# Mutating a helical minibinder against an actinomycete oxidoreductase

The binder covers a patch of an Actinomycetota oxidoreductase where two short helical stretches, a strand and neighboring loops meet. Much of this surface is made of small or nonpolar residues, with charged side chains toward the edges. The binder is a helical protein of 78 residues.

Target sequence: MPANSESDSHAFDDLVAAADAPVYLVTVSAGGERSGCLVGFASQVGIDPARFLVCLSKANHTYRVAPHAEFAAVHLVGADDTGLAALFGAETGDRTDKFDRCRWRPGPHGVPVLLDAVAWFCGRILTRYDFGDHVGFVLAPEDGEAPADAPAVLRFHHVAAMRPGHPA

Starting binder: SESYEEQFERQRQALLAASSQEEREAVVEEMYDLLDEIEENEDISESDRQIKDIALILIAIYYPGGEALYLRRRARKQ

Computed backbone of the complex, before any changes:
């Protein structure tokens, strides 16, 4: 008797959910324009030298700014700060500058740094890879700030499981 | 009648379970309908604001092209 072929596996999806990757906010600046977005596909991809990959959706406005950018800032969001994440995840056609609705400053190379992020680093964009609906940007990390103790951060699976109005 | 929380819970499950672009888009359309209704309500609760935040985050993560869809919906309201 062969194994149950109807146990169609969503194993890839289940693995990605179990890994529970952090949600990142990525900001760029180019040609006098600043932009930022929520990024869910990101990881360290090299150790010596250190390399970090962030993937931007081709449908995102930040992707249109990023081809002209030399640097990006990558931010972690506090576990309970869904407002900051939603602000940068909003692709709803809101014409309001997101940076008028959050605390930020110009960071290294003029790249916006989000003051309410729990950690950030700025990196130089080395290479771009077309992954289909997303483009990967490989960063060489430079300046950044992070707490000595590991902060509680917003994650993929945690957001997907949140129940509005209930304590964590 | 279904509360905002009940509608959102159903939509969240459907979005996470979707296996095609068509299925995701159909769910995202429903999610934007809910968000529009919440935004038209003058007395939204903290729970309603959290629904909006979480929905926007989920759309941003799981559905490439959400902005184009949102803009088409906005154009229909003019």
């Amino acid at each position: 008797m062969p194994a149950n072929s109807e146990s169609d596996s969503h194993a890839f999806d289940d693995l990605v959910a179990a890994a529970d990757a952090p949600v990142y906010l990525v900001t760029v600046s180019a040609g006098g324009e600043r932009s930022g977005c929520l990024v869910g596909f990101a990881s360290q991809v090299g150790i010596d030298p250190a390399r970090f990959l962030v993937c931007l959706s081709k449908a995102n406005h930040t992707y249109r700014v990023a081809p002209h950018a030399e640097f990006a800032a990558v931010h972690l969001v506090g576990a309970d700060d869904t407002g900051l994440a939603a602000l940068f995840g909003a692709e709803t056609g809101d014409r309001t500058d997101k940076f008028d609705r959050c605390r930020w400053r110009p960071g290294p190379h003029g790249v916006p740094v989000l003051l309410d992020a729990v950690a950030w680093f700025c990196g130089r964009i080395l290479t771009r890879y077309d992954f289909g609906d997303h483009v990967g940007f490989v960063l060489a990390p430079e300046d950044g700030e992070a707490p000595a103790d590991a902060p509680a951060v917003l994650r993929f699976h945690h957001v997907a499981a949140m129940r509005p109005g209930h304590p964590a | 009648s279904e509360s905002y929380e009940e509608q959102f819970e159903r939509q969240r499950q459907a979005l996470l379970a979707a296996s095609s672009q068509e299925e995701r888009e159909a769910v995202v359309e429903e999610m934007y309908d809910l968000l529009d209704e919440i935004e038209e309500n003058e007395d939204i609760s903290e729970s309603d604001r959290q629904i909006k935040d979480i929905a926007l985050i989920l759309i941003a993560i799981y559905y490439p092209g959400g902005e184009a869809l949102y803009l088409r919906r906005r154009a229909r309201k003019q």

Binder helix 3 lies across the target's L38, T82, A85, A86, F156 and V159. Helix 1 meets target A160, A161 and P164, while helix 4 reaches the target's E91–G93 loop. All structures and binding changes here come from computation, not from laboratory measurement. Each variant is built on the best design so far and compared with it.

## L16W+I57N

With L16W+I57N, predicted binding is much weaker. Binder L16 originally rests on target A160, and I57 nestles among target L38, T82, A85, A86 and V159. The variant has no reliable pose, so its contacts cannot be read. A polar amide probably suits that largely nonpolar site poorly, though the bulky tryptophan could also contribute.

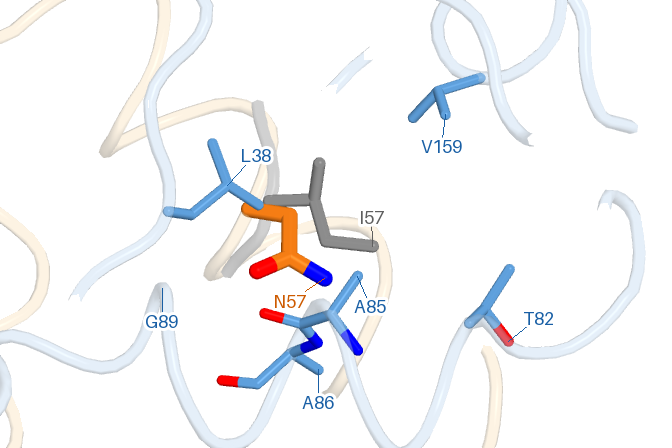
I57N, with the variant laid onto the earlier design's pose, near target L38, A85 and V159 (old side chain gray, new one orange, target residues blue). These views use one predicted model apiece and draw its polar contacts as dashes; the text goes by what most predictions agree on, which may be fewer bonds.

## D53L

D53L is predicted to destabilize the complex. The aspartate in binder helix 3 lies against target T82 and A86, whereas leucine keeps only A86. Elsewhere, contacts around target M162–P164 are gained and others with A160 and G93 are lost. The neighboring threonine hydroxyl may favor a polar partner.

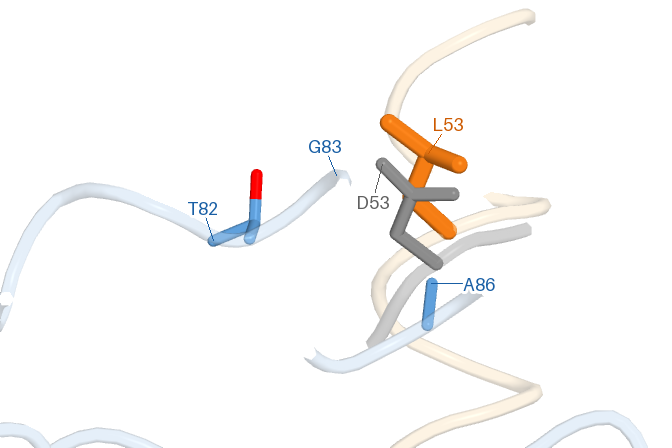
D53L beside target T82, G83 and A86.

## L58F

L58F leaves predicted binding about the same. Either side chain on helix 3 covers target V159 and A160, but with the ring the pose shifts. Binder D53 gains a hydrogen bond to target T82, while F8 and Q50 stop packing against target P164 and L16 leaves A160. The extra bulk seems only to trade contacts.

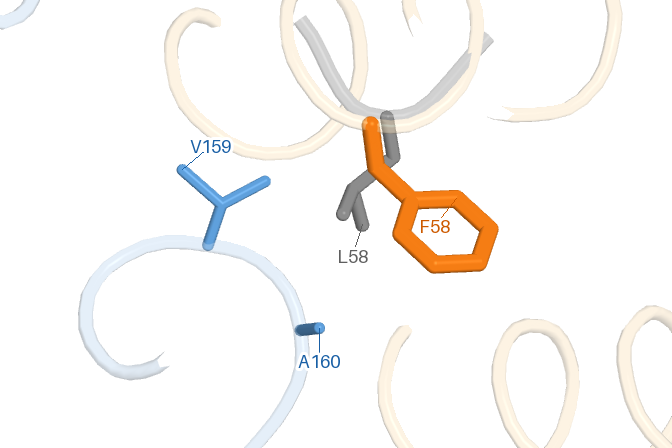
L58F next to target V159 and A160.

## R12H

The predicted effect of R12H is neutral. From binder helix 1, arginine hydrogen-bonds to the backbone of target A160 and A161, while the shorter histidine merely leans on A160. Those bonds appear dispensable, or are perhaps offset by a new one between binder D53 and target T82.

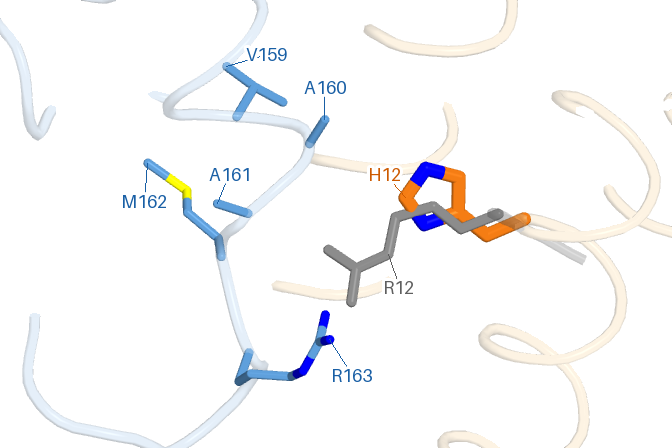
R12H alongside target V159 through R163.

## E5M+I57E+E67M

E5M+I57E+E67M has a strongly negative predicted effect. Beforehand, binder E5 only grazes target P164 and H166, and E67 lies against target E91. No dependable pose emerges afterward. Burying a carboxylate in the site that holds I57 is the likeliest problem, but the methionines cannot be cleared.

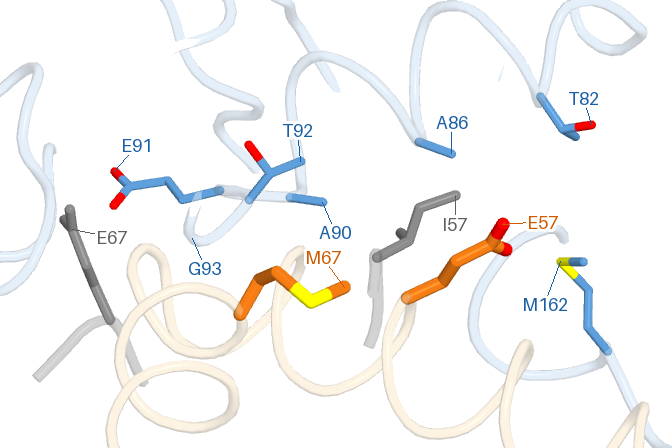
I57E and E67M with target T82, A86, E91 and M162.

## D53F+I61Y+Y62M

Predicted binding is far weaker for D53F+I61Y+Y62M. All three sit in binder helix 3, where D53 meets target T82 and A86, I61 meets F156, and Y62 has no consistent partner. The variant cannot be placed with confidence. Two new rings might crowd the interface, but no single mutation can be blamed.

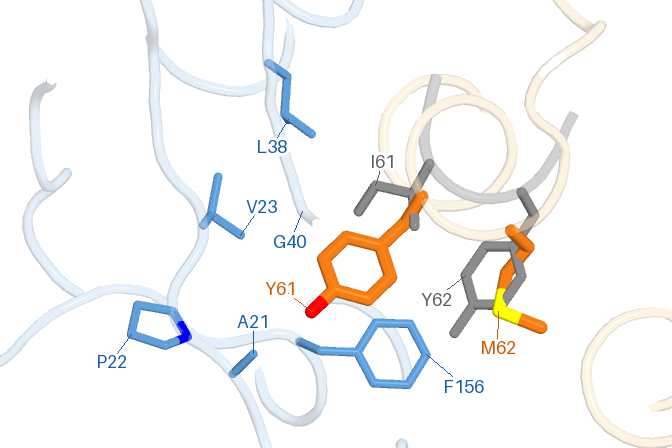
I61Y and Y62M near target V23, L38, G40 and F156.

## D53R+E67Q

D53R+E67Q makes no appreciable difference to predicted binding. Arginine keeps target T82 and A86 and adds G83, so position 53 seems to accept either charge. Glutamine stays against target E91 and removes the like-charge pairing, without an evident net benefit. Binder Q50 swaps its hydrogen bond to the target G165 backbone for one to T82.

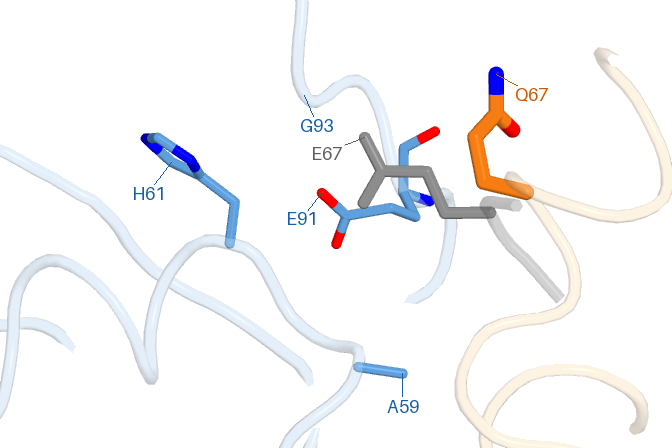
E67Q near target A59, H61, E91 and G93.

## E67I

For E67I, the predicted effect is negative. Isoleucine still contacts target E91 from helix 4, but binder Y70 loses target G93. Removing the neighboring like charge is evidently not enough, and this edge of the interface may prefer a flexible polar side chain.

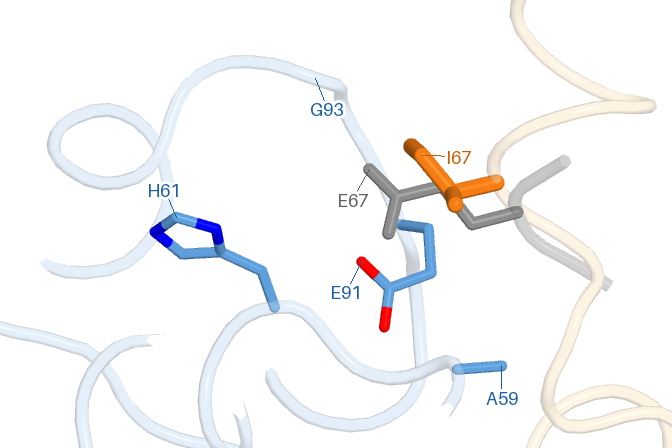
E67I beside target E91 and G93.

## E5K+F8S

Predicted binding is essentially unchanged by E5K+F8S. Lysine, like glutamate, only brushes target P164, and serine gives up the phenylalanine's contact with that proline. Binder D53 meanwhile gains hydrogen bonds to target T82 and the G83 backbone. This end of helix 1 looks tolerant. The starting binder remains the best design so far.

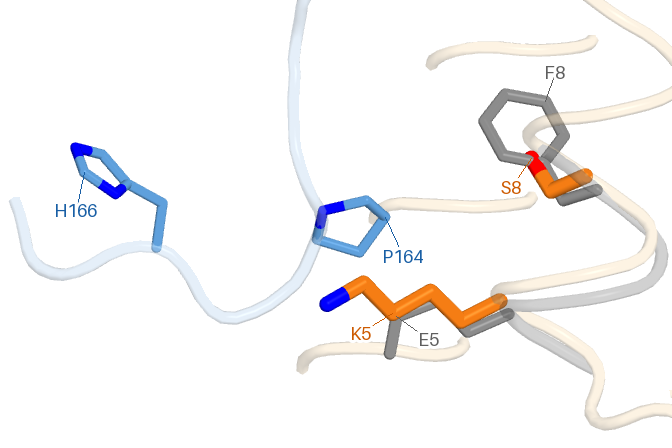
E5K and F8S near target P164 and H166.

## I57H

I57H is predicted to destabilize the complex severely, and it yields no trustworthy pose. Here the mutation stands alone, so the loss traces to position 57. A flat, polar imidazole presumably cannot replace a branched hydrocarbon between target L38, A85 and V159, which fits the earlier asparagine and glutamate variants.

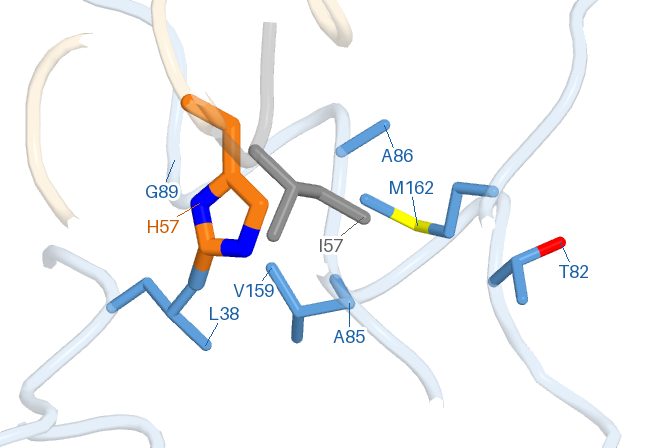
I57H among target L38, T82, A85, A86 and V159.

## I61F

With I61F, predicted binding is stronger. Isoleucine touches target F156, and phenylalanine keeps that contact while extending to G40. A glycine leaves open surface that a flat ring can plausibly cover. Binder Y32 also gains a hydrogen bond to the target E91 backbone, and D53 bonds to T82 and the G83 backbone. I61F is carried forward.

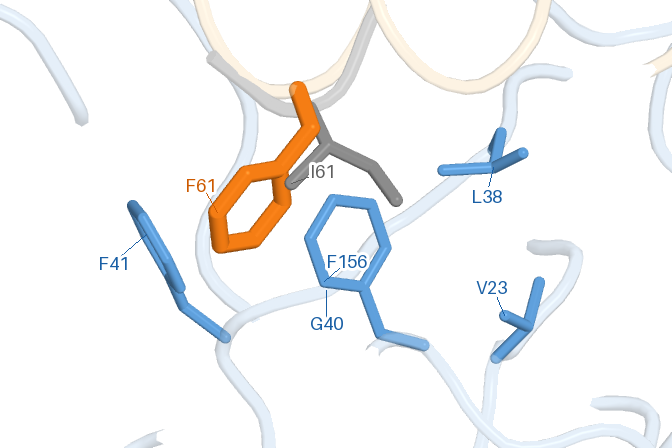
I61F with target V23, L38, G40, F41 and F156.

## P64G+A68E

P64G+A68E is predicted to stabilize the complex. Binder position 64, in the loop before helix 4, only skims target S57 as either residue, and position 68 has no consistent target contact. Binder Y70 gains a hydrogen bond to the target T92 backbone, while D53 loses its bonds to T82 and G83. Direct contacts explain little, though a more flexible loop may let helix 4 settle differently. Both mutations join the best design so far.

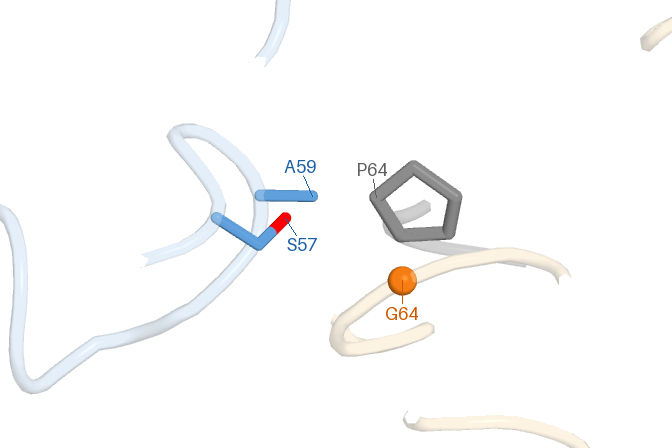
P64G near target S57 and A59.

## E67I on the updated design

In this background, E67I makes predicted binding much weaker. Binder E67 now forms a salt bridge with target R64, which isoleucine cannot replace by lying against E91 and T92. Binder I57 also loses target T82 and F156. The lost charge pair may explain why the same mutation costs more here than before.

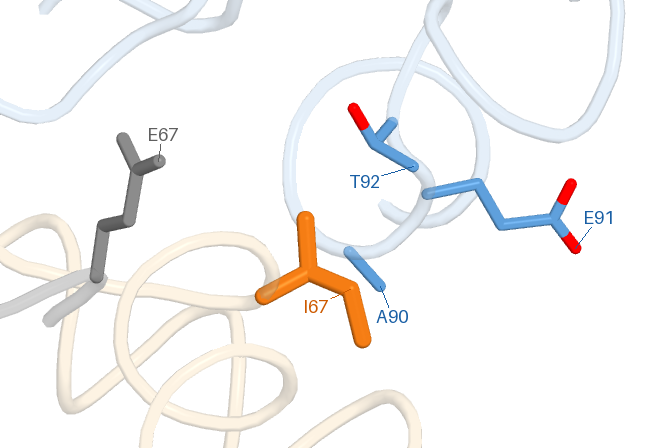
E67I, with the old binder laid onto the new pose, near target A90, E91 and T92.

## S47H+I57W

The predicted effect of S47H+I57W is strongly negative. Binder S47, in helix 3, only skirts target P164 and G165, whereas I57 is surrounded by target side chains. With no credible pose the cause is uncertain, but tryptophan is probably too large, suggesting that the site selects for size as well as nonpolar character.

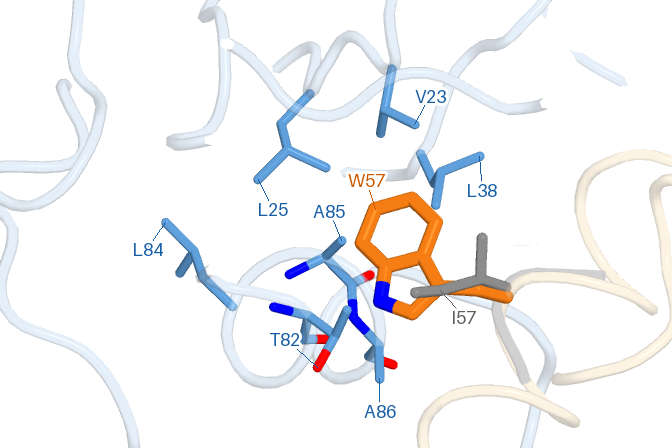
I57W, with the variant laid onto the earlier design's pose, among target V23, L25, L38, T82 and A85.

## Q50I+A60R+G66V

Q50I+A60R+G66V is predicted to destabilize the complex greatly. Isoleucine keeps target P164 but loses the hydrogen bond to the G165 backbone, and loop position 66 still makes only glancing contact with target E91. Binder A60 sits against target G89 and A90. Arginine there reaches L38 and bonds to the G89 backbone, but brings its charge near target K98. Binder Y32 and L56 lose their hydrogen bonds to the backbone of target E91 and A90, respectively. The arginine may be prying this loop contact apart, although its effect is not isolated.

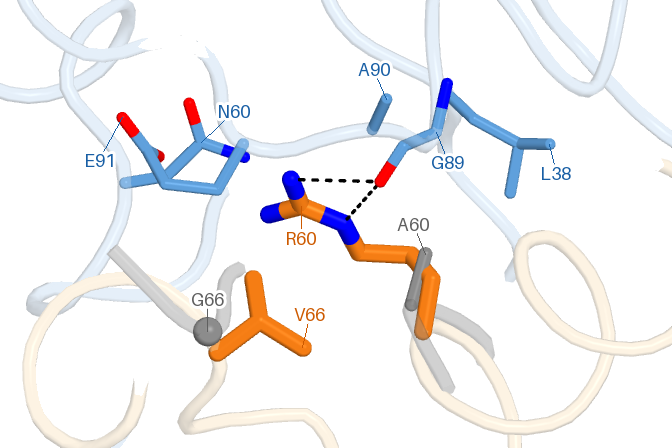
A60R and G66V near target L38, G89, A90 and E91.

## I51E+F61Y

Predicted binding weakens with I51E+F61Y. Glutamate abandons the contact that binder I51 makes with target P164, and binder F8 loses that proline too. Tyrosine retains the phenylalanine's contacts with target G40, F41 and F156. Either the lost nonpolar cover on the proline or a poorly accommodated hydroxyl could be responsible.

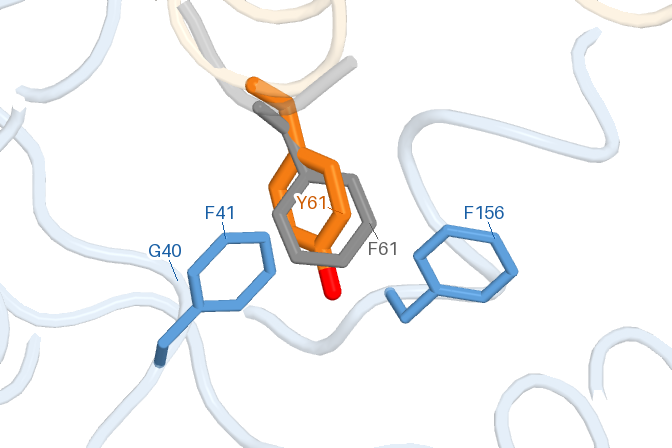
F61Y against target G40, F41 and F156.

## I54L+Y62R+L71D

I54L+Y62R+L71D has a positive predicted effect. In helix 3, leucine keeps target M162 but releases P164. Arginine replaces a tyrosine that scarcely reaches target A160, and forms a salt bridge with target D13. Position 71, in helix 4, has no consistent target contact before or after. Binder E5 also gains a salt bridge to target R163. The new charge pairs are a plausible explanation, though no mutation is tested alone. All three are kept.

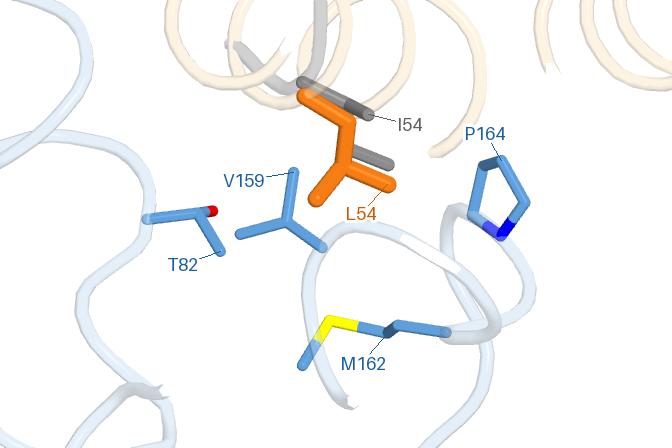
I54L near target T82, V159, M162 and P164.

## The final design

The best design overall carries I54L+I61F+Y62R+P64G+A68E+L71D. Its predicted binding is much stronger than that of the starting binder, and its interface is modelled with confidence.

Final binder: SESYEEQFERQRQALLAASSQEEREAVVEEMYDLLDEIEENEDISESDRQIKDLALILIAFRYGGGEELYDRRRARKQ

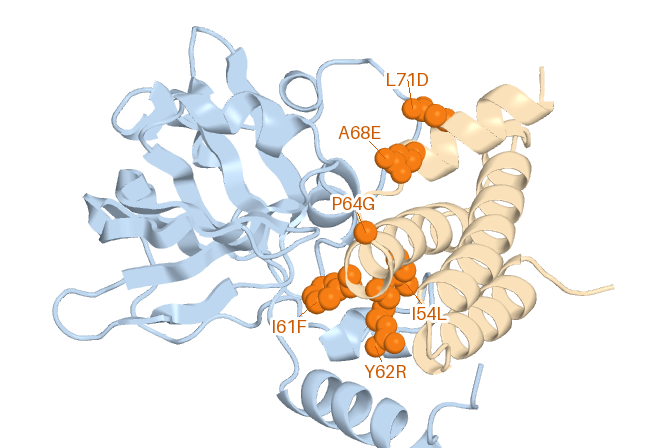
The final complex, with the target pale blue, the binder pale orange and the side chains that differ from the start as orange spheres.

## What this target wants from a binder

The predictions favor a nonpolar core on binder helix 3. Position 57 needs a compact hydrocarbon side chain among target L38, T82, A85, A86 and V159: every variant replacing isoleucine loses a reliable pose. Position 61 favors phenylalanine, which finally covers target V23, L38, G40 and F156. Nonpolar residues at binder 51, 54 and 58 extend this surface over target P164, M162 and V159.

Around that core, the predictions favor polar partners. Binder E67 pairs with target R64, and R62 with target D13, although the arginine's contribution is not isolated. Position 53 appears to suit aspartate or arginine beside target T82. A small residue at 60 is the safer choice, since it is compatible with the hydrogen bonds to the backbone of target A90 and E91. Binder positions 5, 8 and 12 look more forgiving.

The changes to avoid are polar, charged or oversized side chains at 57, leucine at 53 and isoleucine at 67. Arginine at 60, glutamate at 51 and tyrosine at 61 deserve caution, with the caveat that each appears only alongside other mutations.